# Antibody variants against ribosomal protein eL24

The starting design is an antibody Fv that sits against large ribosomal subunit protein eL24 through its first light-chain loop, CDR-L1. All structures and binding outcomes here are computed, not measured.

Target: MPRSHQCSFCGEEVPPGTGIMYVKSDGSTLWFCSSKCRKNALKLRRDARKLKWTKYYQKEERAKI

Starting design: VH: EVQLVQSGAEVKKPGASVKVSCKASGYTFTNYWMHWVRQAPGQGLEWIGGINPGSGTTKYRRKFQGRVTMTADTSTSTVYMELSSLRSEDTAVYYCTRPDDSRPAGGLAYWGQGTLVTVSS VL: DVQVTQSPSSLSASVGDRVTITCRSSQSQNFLGYLDFLSWYLHKPGKAPQLLIYGASTRASGVPDRFSGSGSGTDFTLTISSLQPEDFATYYCLQNLDLPYTFGQGTKVEIK

Co-folded model of the target and the binder:
């Protein structure tokens, strides 16, 4: 059974045949569910843990460590 | 402009305690952890610990656990580091430091001027 | 705790030389594949450390273009493309993904 990918930024499922694949210079891959997530990760280099709309959100610590 | 101003140099005897202060200005004090880093003569930089000044949550490097206490006073925007049971190897310059404003994965961008603590018999 | 090892411990170089310093961590500093929590610092006696590079490869504000960082995961490199007189100092990498933070032991860059 083909597996969906997990979005490398927000953590949501990326169904087979959808989303954006990005190949890093070392040959490993990132998957993004949308251009919003790709931009947040690659252009803006945001920490997903600080964004409430991601699955990685860390509610317990608001101060930047 | 972010500024971190530390208390002055200290001379202590072995077994005593020292409390170094770091007064912060130019930003919202509770939005950032404050970290403490030291350098002993001839040695590298060593992270001691950090504090969330809003919650009071602390994390210390294991070797200092039980000897270090970090506290924050939000009314004066000041962090304190107290190191007890001083030994000669605790002689070092102690720095307070705060993470960068910039994007996540930022490093420690703002540093106090350093406080020399000398432990001698 | 994460162990962080720099190489070399010291080096001698002349003004104009290309200098390369490496940093290796015992655990990946990569978060979610795209963000590396590794920073580089310059430290001179009597002065506070100065942040040079954060996120493995991003120069801090005001840091000259001759400083560059590269690498991902566990292996990182600081390069000074053309060493200047003010660059003779000790350089440190820092893993800043998870507390407790860990500095490398330092690399002293000396005049040849």
């Amino acid at each position: 059974m083909p597996r969906s990918h997990q979005c490398s930024f927000c953590g949501e499922e990326v169904p087979p045949g959808t989303g954006i694949m990005y190949v890093k210079s070392d040959g490993s891959t990132l998957w993004f569910c949308s251009s919003k997530c790709r931009k947040n990760a690659l252009k803006l280099r945001r920490d997903a843990r600080k964004l409430k709309w991601t699955k990685y959100y860390q509610k317990e610590e608001r101060a930047k460590i | 402009e972010v500024q971190l101003v530390q208390s002055g140099a200290e001379v202590k005897k072995p077994g005593a305690s020292v409390k170094v202060s770091c007064k912060a200005s130019g930003y919202t004090f509770t939005n950032y952890w404050m970290h403490w880093v030291r350098q002993a003569p001839g040695q590298g930089l060593e992270w001691i610990g950090g504090i969330n000044p809003g919650s009071g949550t602390t994390k210390y490097r294991r070797k200092f656990q039980g000897r270090v206490t970090m506290t924050a006073d939000t009314s004066t925007s000041t962090v304190y580091m107290e190191l007890s049971s001083l030994r000669s190897e605790d002689t070092a310059v102690y720095y307070c430091t705060r993470p960068d404003d910039s994007r996540p994965a930022g490093g420690l961008a703002y540093w106090g001027q350093g406080t020399l603590v000398t432990v001698s018999s | 705790d994460v162990q962080v090892t720099q190489s070399p411990s010291s080096l001698s170089a002349s003004v104009g030389d290309r200098v390369t310093i490496t940093c290796r961590s015992s655990q990946s500093q990569n978060f979610l594949g795209y963000l590396d929590f590794l920073s580089w610092y310059l430290h001179k006696p009597g002065k506070a450390p100065q942040l040079l590079i954060y996120g493995a490869s991003t120069r801090a504000s005001g840091v000259p273009d001759r400083f560059s960082g590269s690498g991902s995961g566990t292996d990182f490199t600081l390069t000074i493309s053309s060493l200047q007189p003010e660059d003779f100092a000790t350089y440190y990498c820092l893993q800043n993904l998870d507390l407790p933070y860990t500095f490398g032991q330092g690399t002293k860059v000396e005049i040849k």

Residues are numbered sequentially along each chain, not by an antibody scheme. The design's steady contact is light-chain Y34 resting on target F9. Each variant is made from, and compared with, the best design so far, called the parent.

## The CDR-L1 loop

Light-chain F31 has no settled target contact. Does predicted binding drop with F31→Y?

Result: Yes, it drops. The variant cannot be placed reliably on the target, so the cost of the added hydroxyl is unexplained.

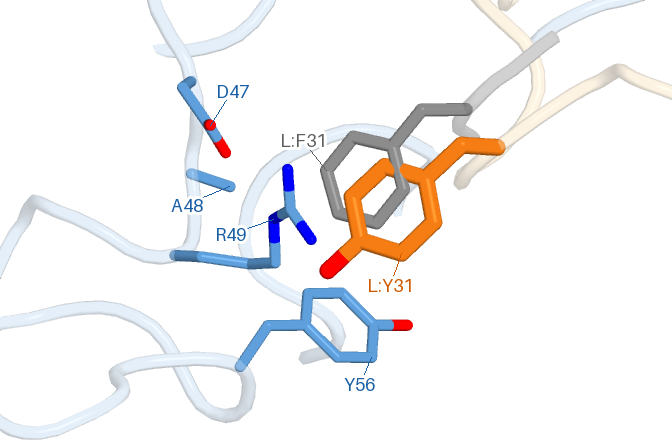
Light-chain F31→Y near target D47, R49 and Y56, with the old side chain gray, the new one orange and target residues blue. Each close-up shows one of several predicted models, with close polar atoms joined by dashes; the text goes by what most predictions agree on, which may be fewer bonds.

What is expected of light-chain F31→E, which puts an acid at the same unengaged position?

Result: Binding is likely impaired, and no dependable pose emerges. Both replacements are more polar than phenylalanine, which may suit this loop less well.

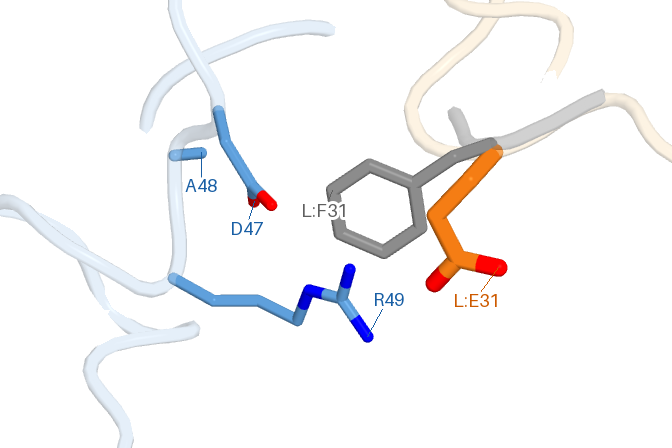
Light-chain F31→E, overlaid on the parent's pose near target D47, A48 and R49.

Light-chain Y34 leans on target F9. Will the Y34→R variant bind worse?

Result: Yes, worse in the prediction, with its placement uncertain. A charged, flexible side chain probably substitutes poorly for a ring against F9.

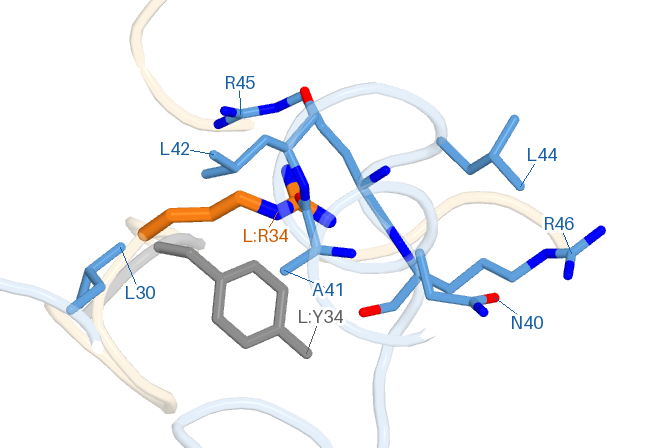
Light-chain Y34→R, overlaid on the parent's pose near target A41, R45 and R46.

How does predicted affinity change when light-chain Y34→Q replaces that ring beside target F9 with a neutral amide?

Result: It falls, again without a reliable pose. Since an uncharged replacement also suffers, losing the ring is a likelier cause than charge alone.

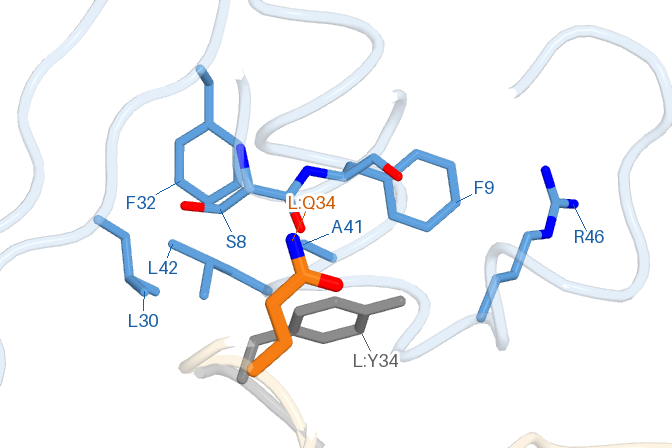
Light-chain Y34→Q, overlaid on the parent's pose near target F9, A41 and R46.

## CDR-H3 and the light-chain loops

Heavy-chain P104, in CDR-H3, makes no lasting target contact. Does predicted binding drop with P104→T?

Result: No, it climbs sharply, and this variant becomes the parent. The pose shifts, and T104 grazes target L44 through D47. Heavy-chain R103 gains a backbone-to-backbone hydrogen bond with target D47, while light-chain Y34 and F37 settle against target R46 and D47, respectively. Proline restricts the backbone, so replacing it may let the loop and its neighbors fit more closely.

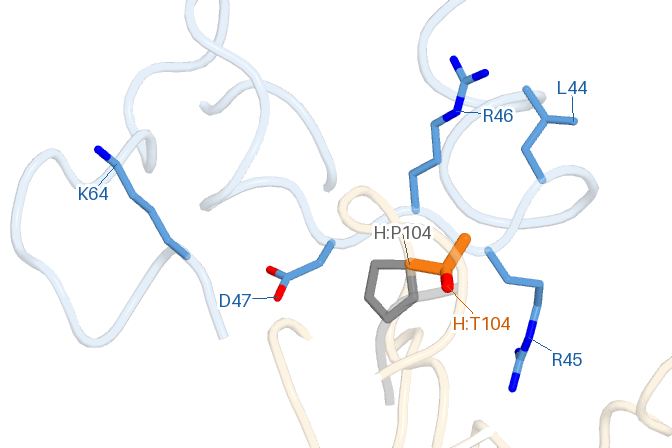
Heavy-chain P104→T beside target L44 through D47 and K64.

Light-chain L32 now touches target Y56, and the backbone of light-chain G55, in CDR-L2, hydrogen-bonds to target R45. What is expected of L32→S + G55→W?

Result: Binding is likely much impaired. In a shifted pose, S32 bonds to the backbone of target S8 and W55 lies against R45, but light-chain Y34 loses its bond to target R45 and its packing against R46. That disturbance may explain the loss, though neither swap is tested alone.

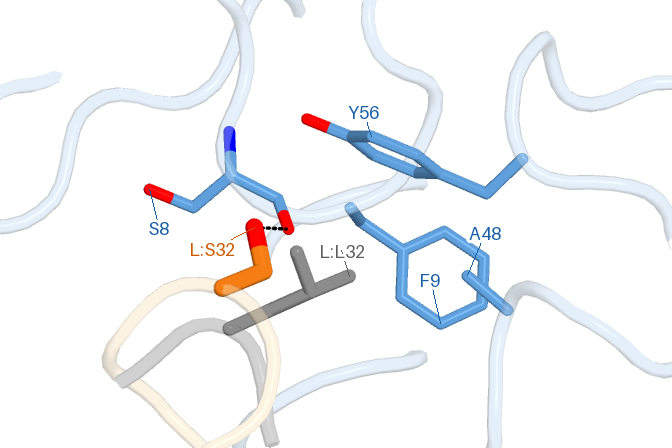
Light-chain L32→S with target S8, F9, A48 and Y56.

Heavy-chain S102 has no steady partner. Heavy-chain R103 bonds to the target's D47 backbone, touches L51 and sits near the like-charged R46. Will S102→R + R103→Y bind worse?

Result: No, about equally in the prediction, so the parent stays. R102 brushes target K50, while Y103 keeps the backbone bond and lies against target R46 and L51. Light-chain D98 loses a salt bridge to target R49, which may offset any relief from charge repulsion.

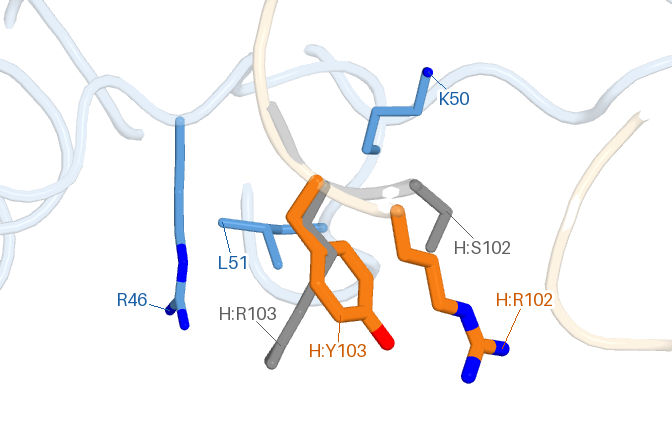
Heavy-chain S102→R + R103→Y with target R46, K50 and L51.

Neither heavy-chain G106 nor light-chain D36 holds a target contact. How does predicted affinity change with G106→N + D36→N?

Result: It falls steeply. Neither asparagine engages the target, yet the pose shifts and light-chain L99 and Y101 leave target I65. The effect seems indirect, perhaps through loop shape, and either swap could be responsible.

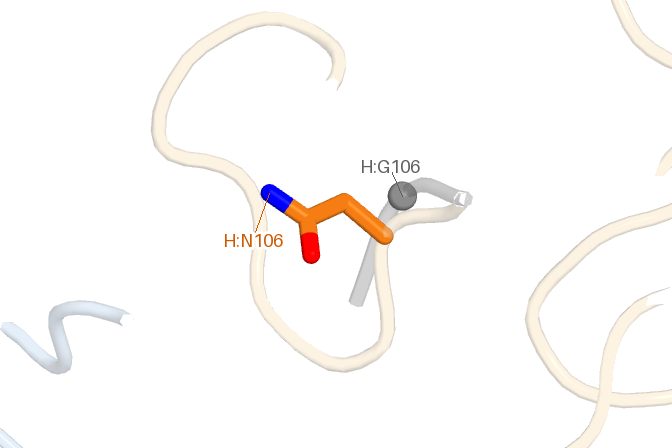
Heavy-chain G106→N, with the parent overlaid on the new pose and no target residue close enough to draw.

Heavy-chain R103 engages target D47 and L51, while light-chain L97, in CDR-L3, only grazes target R49. Does predicted binding drop with R103→K + L97→V?

Result: Yes, it drops sharply. Both swaps look conservative, but without a trustworthy pose, contacts cannot say which matters.

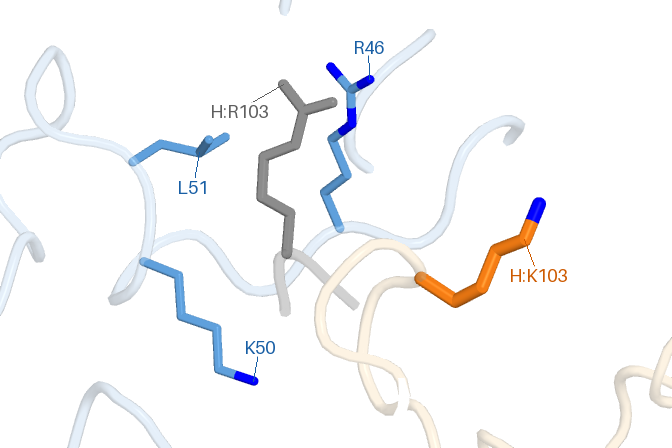
Heavy-chain R103→K, overlaid on the parent's pose near target R46, K50 and L51.

## Around CDR-L3 and CDR-L1

Light-chain Y101 rests against I65, the last residue of the target sequence. What is expected of Y101→L?

Result: Binding is likely much impaired. L101 finds no steady contact, and the antibody takes a different pose. Leucine is hydrophobic but may lack the ring's reach and flat surface.

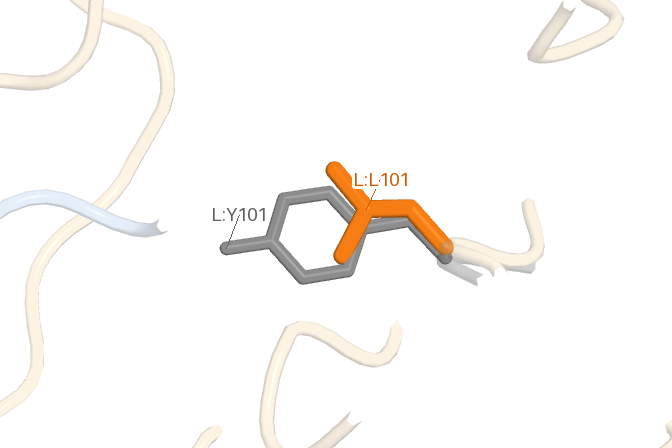
Light-chain Y101→L, with the parent overlaid on the new pose and no target residue close enough to draw.

Light-chain L97 brushes target R49. Will L97→V on its own bind worse?

Result: Yes, far worse in the prediction, although the V97 backbone hydrogen-bonds to R49. Contacts do not explain this, but valine's branch next to the backbone might strain the loop. This swap could account for the earlier paired loss, leaving the effect of heavy-chain R103→K unknown.

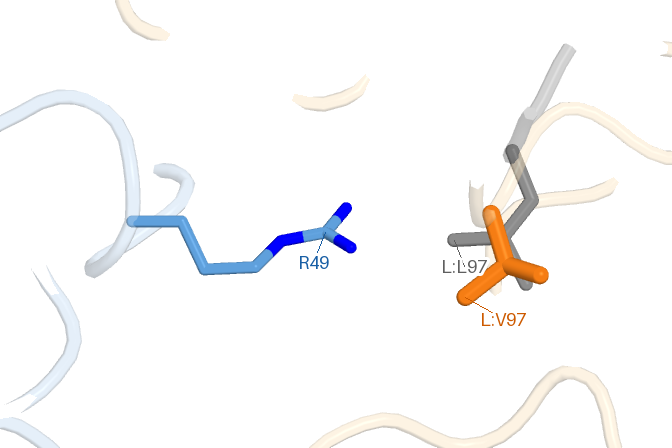
Light-chain L97→V beside target R49.

In this parent, light-chain Y34 nestles against target F9, A41 and R46. Its backbone hydrogen-bonds to target R45, and its side chain to the backbones of target R46 and A48. How does predicted affinity change with Y34→R here?

Result: It falls steeply, leaving no reliable pose. Arginine probably cannot match tyrosine's combined packing and bonding, and it brings positive charge toward two target arginines.

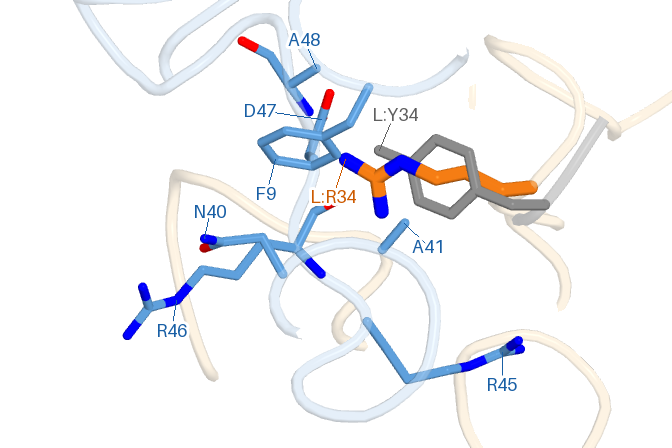
Light-chain Y34→R, overlaid on the parent's pose near target F9, A41, R45 and R46.

Heavy-chain T57, in CDR-H2, has no stable contact, and light-chain L97 just reaches target R49. Does predicted binding drop with T57→Y + L97→Y?

Result: Yes, it drops sharply, and the placement is uncertain. Either new ring might crowd its surroundings, but their effects cannot be separated.

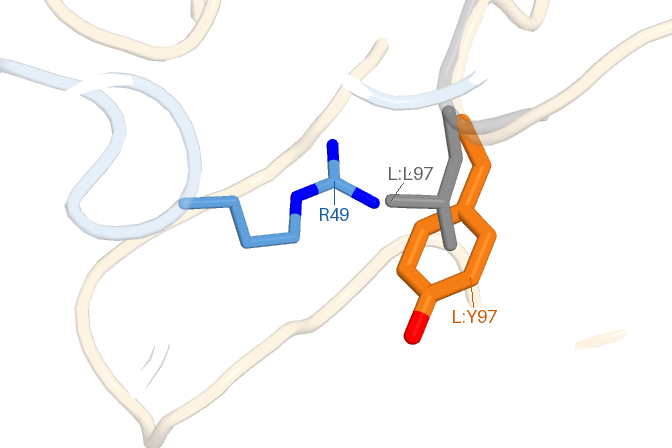
Light-chain L97→Y, overlaid on the parent's pose beside target R49.

Light-chain N30 lacks a steady partner, while light-chain L97 skims target R49. What is expected of N30→L + L97→K?

Result: Binding is likely improved, and both swaps pass into the new parent. The leucine lightly touches target K24, and the lysine still only skims R49. Such faint contacts do not explain the gain, and neither swap can take sole credit.

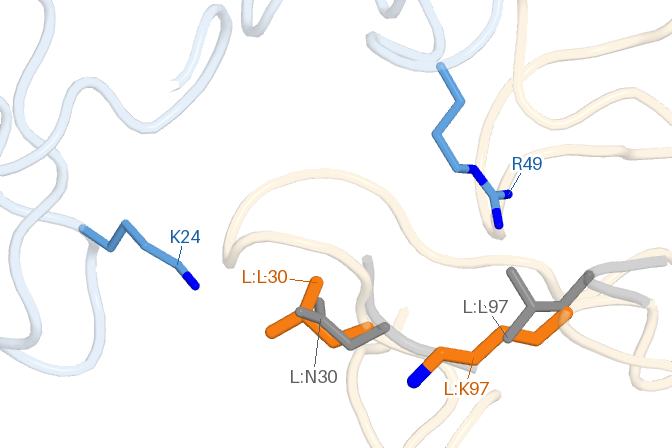
Light-chain N30→L + L97→K with target K24 and R49.

Light-chain Y34 still lies against target F9, A41 and R46, with hydrogen bonds to R45, R46 and A48. Will Y34→V bind worse?

Result: Yes, it is predicted to bind far worse. Valine touches target L30 and A41 and keeps the backbone bond to R45, but loses F9, R46 and A48. Light-chain F31 gains contact with target Y56, and the light-chain K97 backbone bonds to target R49. These apparently cannot make up for tyrosine's ring and hydroxyl.

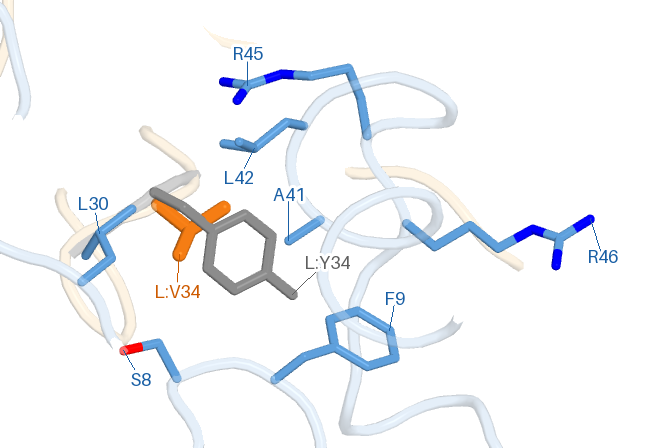
Light-chain Y34→V among target F9, L30, A41, R45 and R46.

## The heavy-chain loops at the target's tail

Heavy-chain N31, in CDR-H1, shares a backbone-to-backbone hydrogen bond with target K64. Heavy-chain T104 rests on target R45 and bonds through its backbone to K64. How does predicted affinity change with N31→S + T104→P?

Result: It falls steeply. S31 keeps its bond, while P104 lies against target R46 and D47, and the heavy-chain R103 backbone bonds to target K64 instead of D47. Packing is lost between heavy-chain H35 and target I65, and between light-chain Y34 and target R46. Proline is the likelier cause, since the reverse swap alone helped so much.

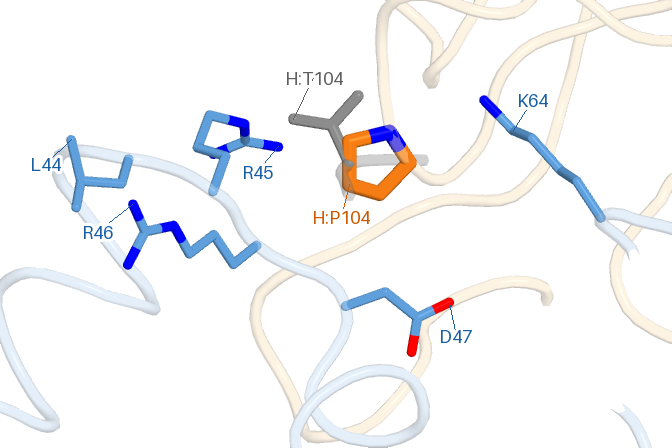
Heavy-chain T104→P beside target L44 through D47 and K64.

## The whole interface

The best design carries heavy-chain P104→T and light-chain N30→L + L97→K. It is predicted to bind far better than the start, with a confidently modelled interface.

Final design: VH: EVQLVQSGAEVKKPGASVKVSCKASGYTFTNYWMHWVRQAPGQGLEWIGGINPGSGTTKYRRKFQGRVTMTADTSTSTVYMELSSLRSEDTAVYYCTRPDDSRTAGGLAYWGQGTLVTVSS VL: DVQVTQSPSSLSASVGDRVTITCRSSQSQLFLGYLDFLSWYLHKPGKAPQLLIYGASTRASGVPDRFSGSGSGTDFTLTISSLQPEDFATYYCLQNKDLPYTFGQGTKVEIK

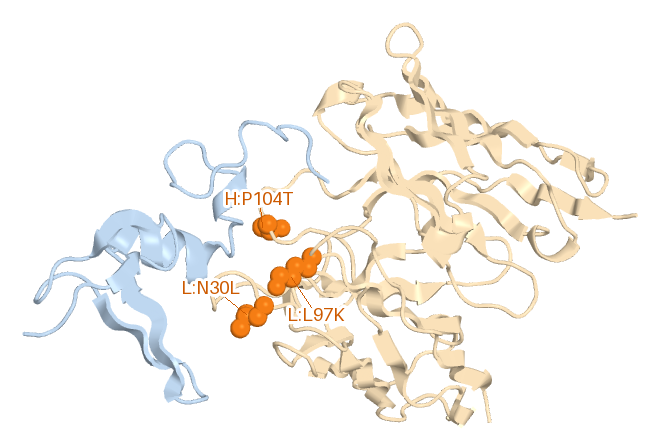
The final complex, with the target pale blue, the binder pale orange and side chains that differ from the start as orange spheres.

The predictions favor a binder that holds two stretches of the target. The first, the R45–R49 loop with nearby F9 and A41, suits tyrosine at light-chain 34, whose ring packs while its hydroxyl bonds to the target backbone. Hydrophobic light-chain F31, L35 and F37 line this loop, and light-chain L32 reaches target Y56. Heavy-chain 104 favors threonine over proline. Heavy-chain 103 supplies a backbone bond to target D47, which either arginine or tyrosine can make.

The second stretch is the target's E61–I65 tail. Heavy-chain W33 lies along it and, with heavy-chain N52, hydrogen-bonds to E61, while heavy-chain backbones bond to K64. Heavy-chain H35 and P99 and light-chain L99 and Y101 surround I65, with tyrosine favored over leucine at 101.

The predictions argue against replacing either of these light-chain tyrosines, making light-chain 31 more polar, or placing proline at heavy-chain 104 or valine at light-chain 97. They favor lysine at light-chain 97 when paired with leucine at light-chain 30, so even positions that hardly meet the target deserve care.